# Design review: a minibinder for a Photorhabdus luminescens protein

The target was a protein, or one domain of a protein, from Photorhabdus luminescens subsp. laumondii TTO1 (genome segment 15/17).

Target sequence: MERKLSNTRNKPAINIIAGVTNIKSIYNKVPCKVVVEHGYVARKRFSVDKMSEWHGDLWAPWIGDKYEPNKAIHIYTERGFKSEFEFNIWIFQDYWNPPNENAVKYSINREFTYDNALEIPGNNRGGGNKILTLNFNDNNIDLEMI

Starting binder sequence: SRELIKEFNKTADQAQELIDYLEENGLEELLSGFIEKSDEILDKAADAGSAEEMREVIDEWREAIEEYEELAQ

Here is the predicted structure of the unmutated complex.
């Protein structure tokens, strides 16, 4: 699926494909630098400056239960000398809840948590190439996926 | 389906085990090559549009794992 997957004109995926999700871009609208870390298989680590963007390839692993804490993508900030905040975001693709939907989800927690992870708002299903935006509103991080 | 995803995940776990082995044994050239190969396979997986295409990706990854295991002996 090589397009923005929001169009109903495409035929249904009859041969169910849990498409692997690849994040091609991260837009950081948080007012501090974030570090993106993913040690599972592809081994990636990079930073995205405040109000800046990164482009590349970042695989979102499939996790289907609470026993897989180290496979998730970790996006975090480090508390700076003055006004920076510490955030920990864990991102993964769920293949268990709800069945056959494969939503990309996140949790904001010091440690990875599969339970109670939330779907990233937007085009979070179907696999393929996605764009992730980190927004900051009223001291909260809001995520969006296209 | 979940079964296909579990098969993919099992293969990814095997890839990680090989990566750990290569790193622990200081096989840096093989490690770098296998990580690059796995990255290419993951890109293909993102473009897979059918169960058949995903099985081809999984098979390709298994073949790469076997190849690098043999090279690492």
């Amino acid at each position: 699926m090589e397009r923005k997957l929001s169009n109903t004109r495409n035929k249904p995926a009859i041969n169910i494909i849990a498409g692997v999700t690849n994040i091609k871009s991260i837009y950081n609208k948080v007012p501090c630098k974030v570090v993106v870390e993913h040690g599972y298989v592809a081994r990636k680590r990079f930073s995205v400056d405040k109000m800046s963007e990164w482009h590349g390839d970042l695989w979102a692993p499939w996790i289907g239960d609470k026993y897989e804490p180290n496979k998730a993508i970790h996006i975090y900030t480090e508390r700076g000398f003055k006004s920076e905040f510490e955030f920990n975001i864990w991102i993964f693709q769920d293949y268990w809840n709800p069945p056959n939907e494969n939503a990309v989800k996140y949790s904001i927690n010091r440690e990875f948590t599969y339970d109670n992870a939330l779907e990233i708002p937007g085009n979070n299903r179907g696999g393929g190439n996605k764009i992730l935006t980190l927004n900051f509103n009223d001291n909260n991080i809001d995520l969006e996926m296209i | 389906s979940r079964e296909l995803i579990k098969e993919f995940n099992k293969t990814a776990d095997q890839a990680q085990e090989l990566i750990d082995y290569l790193e622990e044994n200081g096989l840096e050239e093989l490690l770098s090559g296998f990580i690059e190969k796995s990255d290419e396979i993951l890109d293909k997986a993102a473009d897979a549009g059918s169960a058949e295409e995903m099985r081809e990706v999984i098979d390709e990854w298994r073949e790469a794992i076997e190849e690098y295991e043999e090279l690492a002996q």

All structures and outcomes here came from a prediction model, and no binding was measured.

## 1. F8->N

F8, in the binder's first helix, lay against the target's V20, W59 and W62. With asparagine there, predicted binding was sharply reduced. The variant could not be placed confidently on the target, probably because a small polar amide cannot replace a large ring among hydrophobic side chains.

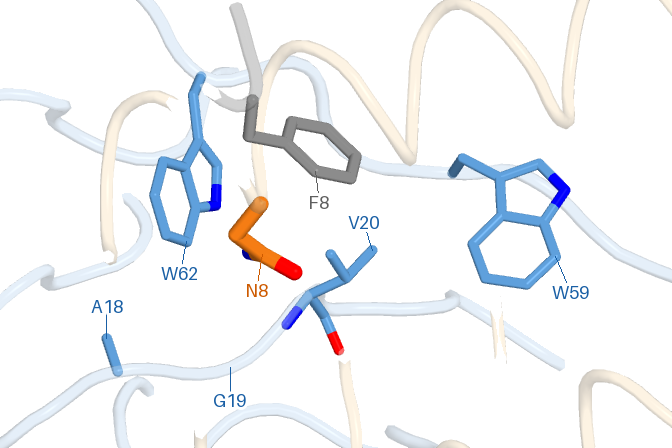
F8->N near target V20, W59 and W62, with the old side chain in gray, the new one in orange and target residues in blue. The close-ups each come from a single predicted structure, whose polar contacts are dashed; the text goes by what most predictions agree on, which may be fewer bonds.

## 2. D13->P

Binder D13, in helix 1, hydrogen-bonded to target Y40 through both its side chain and its backbone. The proline variant ranked far lower and had no reliable pose. Proline lacks both the carboxylate and the backbone NH, and it may also have distorted the helix.

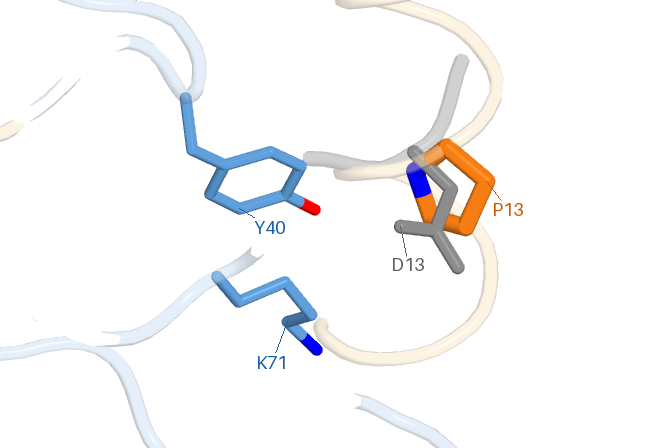
D13->P near target Y40 and K71, with the variant overlaid on the earlier design's pose.

## 3. Q16->L

Q16, in binder helix 1, packed against target Y40 and V41 and hydrogen-bonded to the V41 backbone. Leucine was predicted to impair binding severely. It touched target Y40 and R43 but no longer V41. The missing hydrogen bond was the likely cost, since a hydrocarbon side chain offers nothing to a polar backbone group.

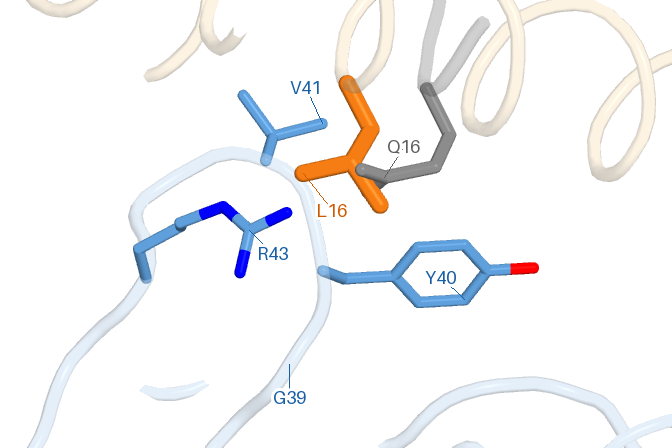
Q16->L near target Y40, V41 and R43.

## 4. Q16->I

Isoleucine next replaced the same glutamine, with its contacts to target Y40 and V41. Predicted binding fell steeply. I16 packed against both residues but made no hydrogen bond, while binder I19 and W61 lost touch with V41. Packing at position 16 apparently could not substitute for the polar contact.

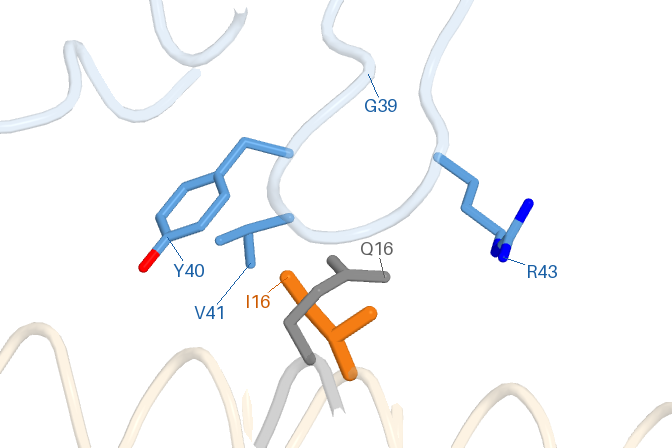
Q16->I near target G39, Y40, V41 and R43.

## 5. R2->M

R2, at the start of binder helix 1, rested on target W96 and P99 and hydrogen-bonded to the W96 backbone. Methionine left predicted binding essentially unchanged, and the replacement was not kept. M2 lay against target Y95 and W96 without the hydrogen bond, suggesting that this bond contributed little.

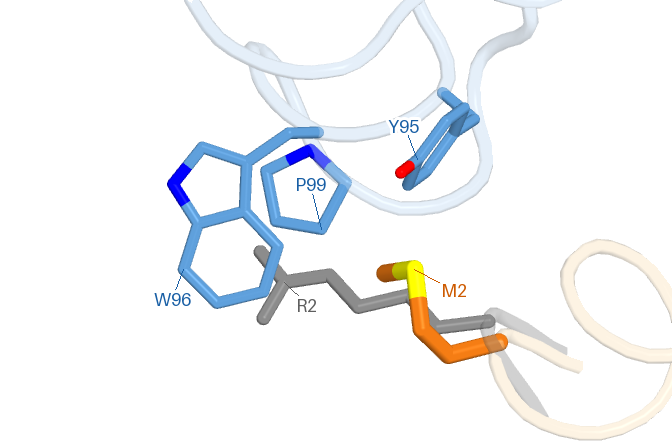
R2->M near target Y95, W96 and P99.

## 6. D39->E

Binder D39, in helix 2, formed a salt bridge with target K44. With glutamate, predicted binding was improved, and this variant became the working design. E39 kept the same salt bridge, while binder R2 came away from target P99. The extra methylene may have let the charges meet more comfortably, though the contacts alone did not explain the gain.

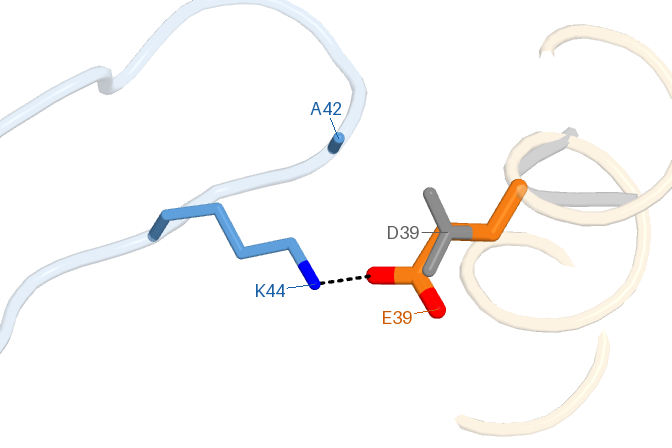
D39->E near target A42 and K44.

## 7. S50->T

S50, in a binder loop, only grazed target I17. The threonine variant ranked level with the working design and was set aside. T50 brushed target N15 and I17, and binder G49 gained a backbone-to-backbone hydrogen bond with I17. The side chain was probably too peripheral for an added methyl group to matter.

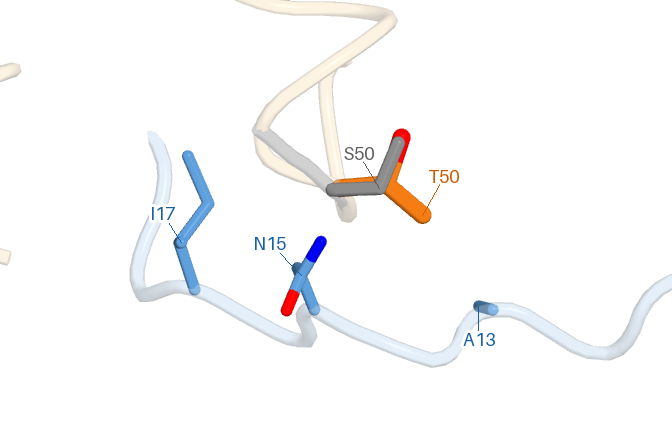
S50->T near target A13, N15 and I17.

## 8. Q16->V

This variant put valine in place of binder Q16, the hydrogen-bond partner of the target's V41 backbone. It ranked far below the working design. V16 still packed against target Y40 and V41, and no contacts changed elsewhere. That pointed more directly to the lost amide, although valine's poor fit to helices may have contributed.

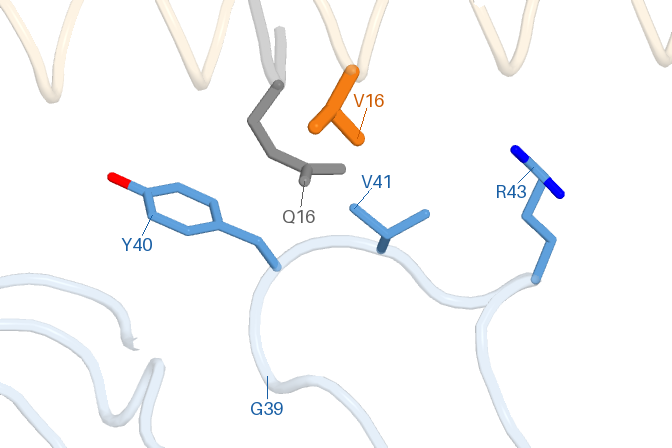
Q16->V near target G39, Y40, V41 and R43.

## 9. I35->L

In the working design, I35 of binder helix 2 made only light contact with target V41, A42 and R43. Leucine was predicted to impair binding. It packed against target R43, but binder E39 now lay near the like-charged target D57, and a salt bridge between binder D13 and target K71 was lost. The different branching may have nudged the binder into a poorer electrostatic fit.

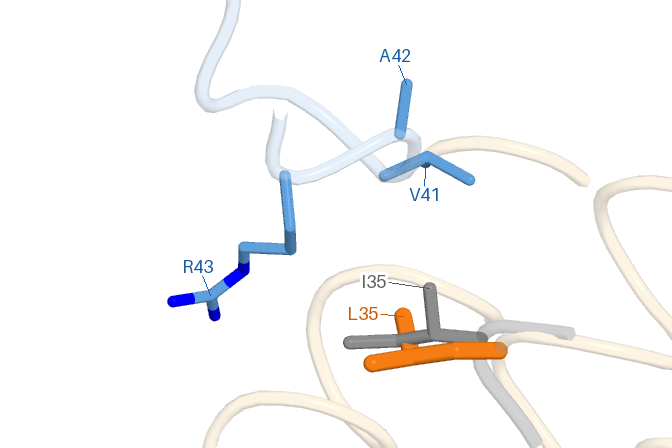
I35->L near target V41, A42 and R43.

## 10. L42->E

Binder L42, in helix 2, packed against target W59. Predicted binding was reduced with glutamate. E42 touched target Y40 and W59 and hydrogen-bonded to the backbone of V41 and A42, but binder F8 lost contact with target V20 and W59. The new bonds probably did not repay the cost of burying a charge and disturbing the hydrophobic packing.

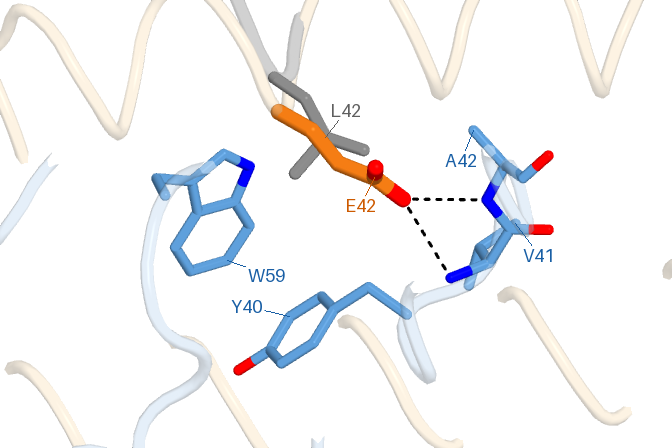
L42->E near target Y40, V41, A42 and W59, with the old binder overlaid on the new pose.

## 11. L42->F

Phenylalanine was then tried in place of the binder leucine that rested on target W59. The variant ranked much lower. F42 reached target V41 and A42 as well as W59. Some contacts appeared elsewhere, but binder D13 lost its salt bridge to target K71, and binder A45 lost a backbone hydrogen bond to target V20. The ring may have been too bulky. Together with the glutamate result, this suggested a site suited to leucine's size and nonpolar character.

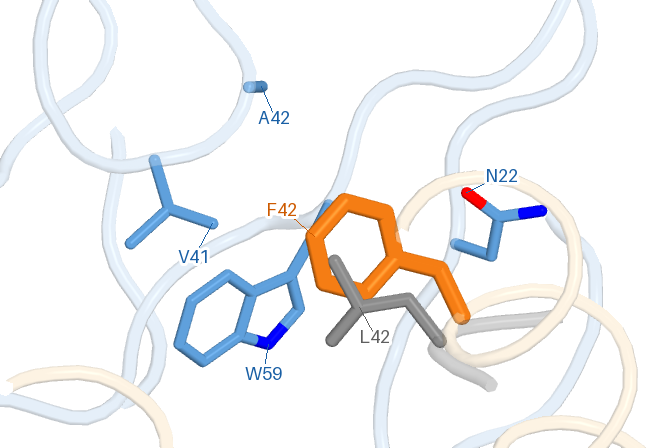
L42->F near target N22, V41, A42 and W59.

## 12. A48->M

A48, in a binder loop, barely reached target I17 and G19. Methionine caused a large drop in predicted binding. M48 had equally little contact with the target. Binder G49 gained a backbone hydrogen bond to target I17, and binder D13 lost its salt bridge to target K71, but these changes did not explain so large an effect.

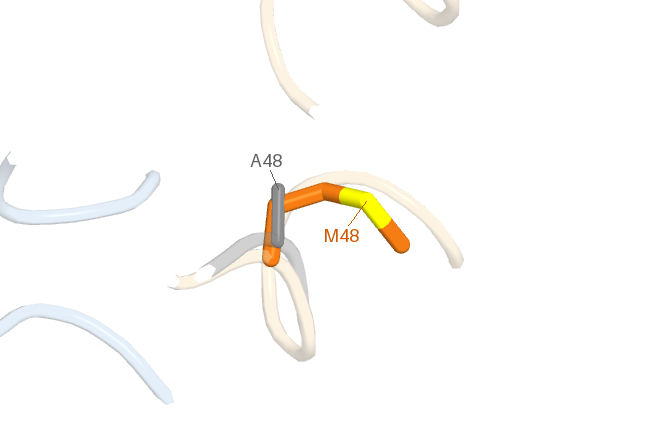
A48->M, with no target residue close enough to be drawn.

## 13. Q16->W

Tryptophan replaced binder Q16, which packed on the target's Y40 and V41 and bonded to the latter's backbone. Predicted binding was greatly reduced. W16 covered target G39, Y40 and V41 without that bond, and the backbone hydrogen bond from binder D13 to Y40 also disappeared. Hydrophobic replacements from small to large had now all lost the V41 bond and ranked far lower, implicating glutamine's amide more than its size.

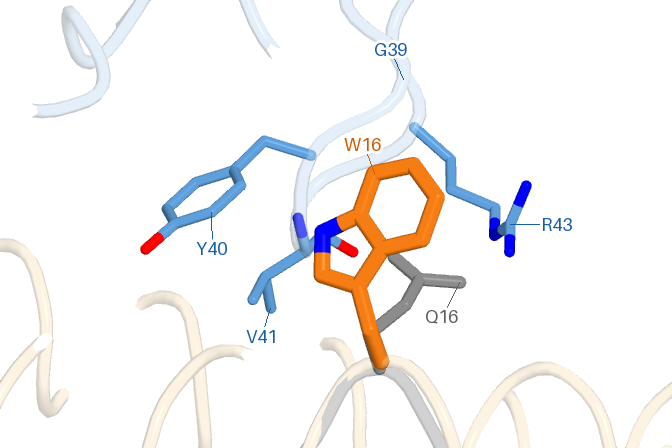
Q16->W near target G39, Y40, V41 and R43.

## 14. N9->F

N9, in binder helix 1, hydrogen-bonded to the backbone of target W62. Phenylalanine was predicted to impair binding heavily, and no dependable pose emerged. The ring could not make that bond and may have been too large for a position so close to the target's main chain.

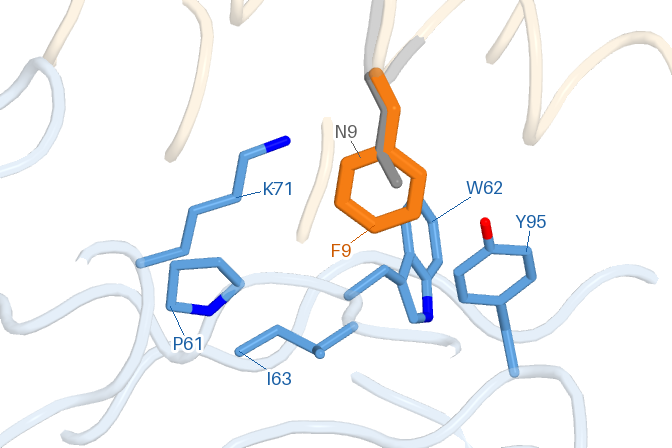
N9->F near target P61, W62, I63, K71 and Y95, with the variant overlaid on the earlier design's pose.

## 15. R2->G

In the working design, binder R2 lay against target W96 and hydrogen-bonded to its backbone. Glycine made no appreciable difference to predicted binding and was not carried forward. G2 used its own backbone to hydrogen-bond to target Y95. As with methionine, the arginine side chain appeared dispensable.

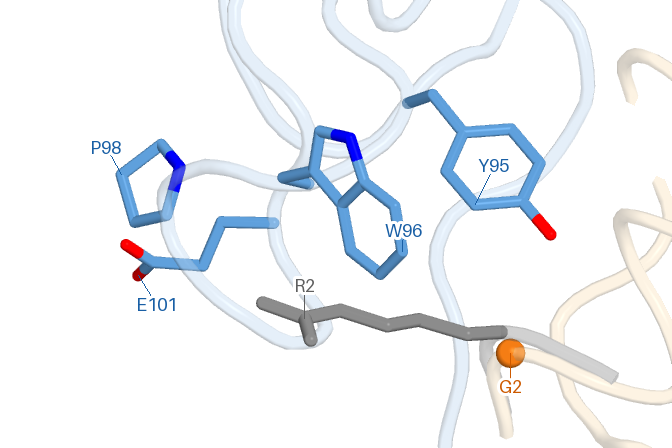
R2->G near target Y95, W96, P98 and E101.

## 16. A45->L

Binder A45, in helix 2, packed against target V20 and shared a backbone-to-backbone hydrogen bond with it. The leucine variant ranked lower. L45 kept the packing but lost the bond, perhaps because the larger side chain held the two main chains apart.

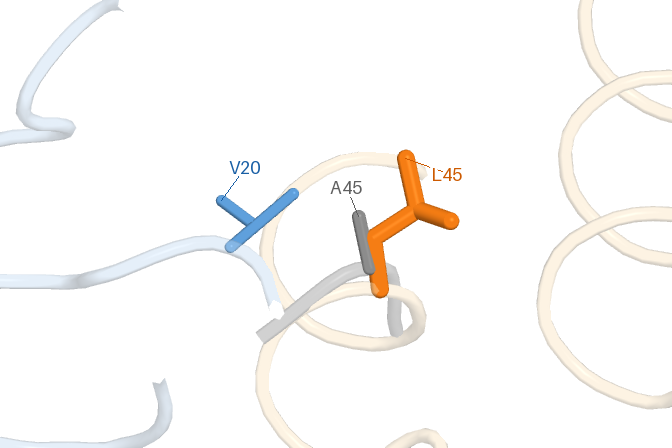
A45->L near target V20.

## 17. D43->R

D43, in binder helix 2, sat close to target D57, placing two negative charges together. Arginine was predicted to improve binding, and the variant became the working design, with E39 retained. The binder's new R43 packed against target D57 and formed a salt bridge with it. Turning repulsion into attraction was the likely benefit. The backbone bond between binder A45 and target V20 was lost here too, so that bond was evidently not essential, and its loss may not fully account for the A45->L result.

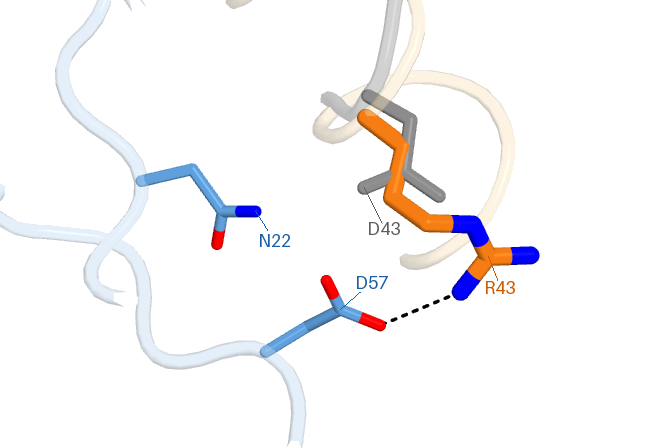
D43->R near target N22 and D57.

## 18. A12->N

Binder A12, in helix 1, packed against target Y40. Predicted binding was about the same with asparagine, and the working design stayed as it was. N12 kept the Y40 contact and added a hydrogen bond to the target's V41 backbone. However, binder D13 lost both its hydrogen bonds to Y40, and binder F8 shifted from target W59 toward Y40. The gains and losses seemed to cancel.

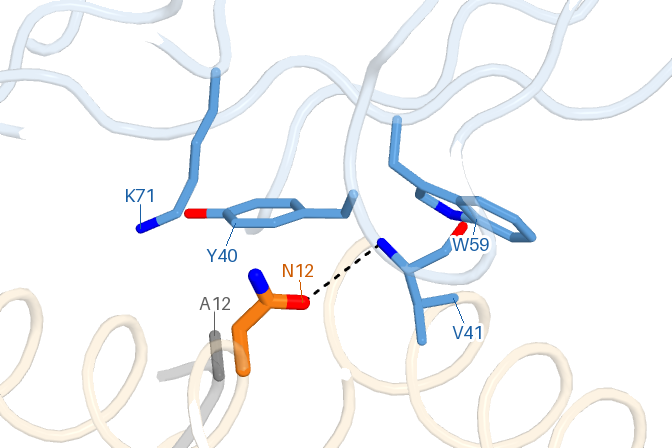
A12->N near target Y40, V41, W59 and K71.

## 19. I19->N

I19, in binder helix 1, lay against target V41 and R43. The asparagine variant ranked alongside the working design and was not adopted. N19 exchanged that packing for a hydrogen bond to the V41 backbone, suggesting that either kind of contact could serve here.

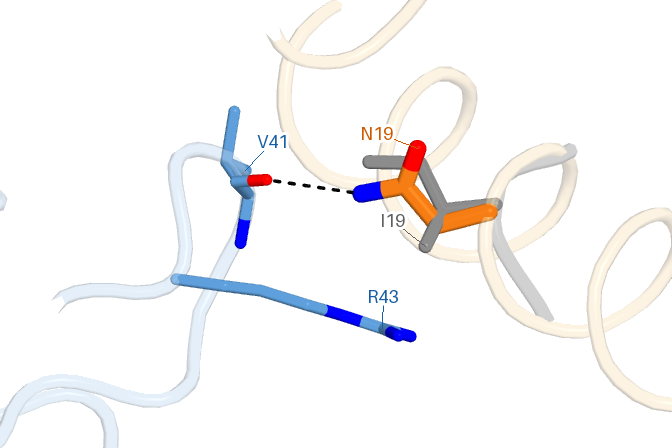
I19->N near target V41 and R43.

## The final design

The best design was variant 17, which carried D39->E + D43->R. It ranked far above the starting binder, and its interface was predicted with confidence.

Final binder sequence: SRELIKEFNKTADQAQELIDYLEENGLEELLSGFIEKSEEILRKAADAGSAEEMREVIDEWREAIEEYEELAQ

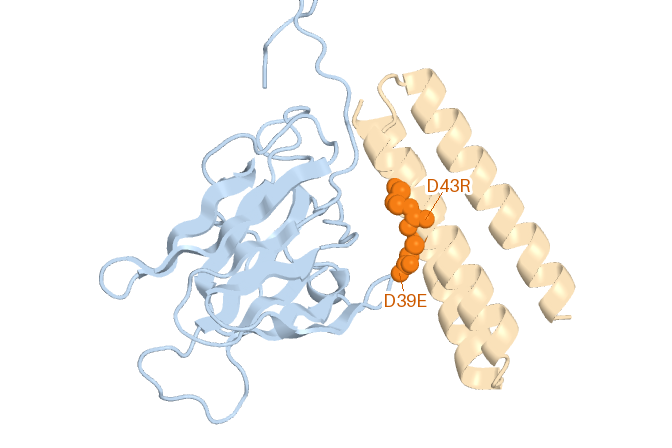
The final complex, with the target in pale blue, the binder in pale orange and the side chains changed from the start as orange spheres.

## What the predictions favored against this target

The predictions favored a hydrophobic center with closely fitting side chains: an aromatic ring at binder position 8 against target V20, W59 and W62, and leucine at 42 against W59. A small polar residue at 8 was unfavorable, as was a charge or a bulky ring at 42.

Beside that center, they favored polar side chains on helix 1. Binder N9 and Q16 bonded to the target's backbone at W62 and V41, and every hydrophobic replacement tried at either position was very costly. Binder D13 bonded to target Y40, but A12->N removed those bonds without a net penalty, so the result with proline may have owed more to helix disruption.

Both predicted gains came from charged residues on helix 2: glutamate at binder position 39 facing target K44, and arginine at 43 facing target D57. Binder D20 and E23 also paired with target R43, though neither was varied.

Binder positions 2, 12, 19 and 50 accepted the replacements tried, without benefit. The predictions argued against leucine at 35, larger residues at 45 and 48, and an acidic side chain at 43 beside the target's D57.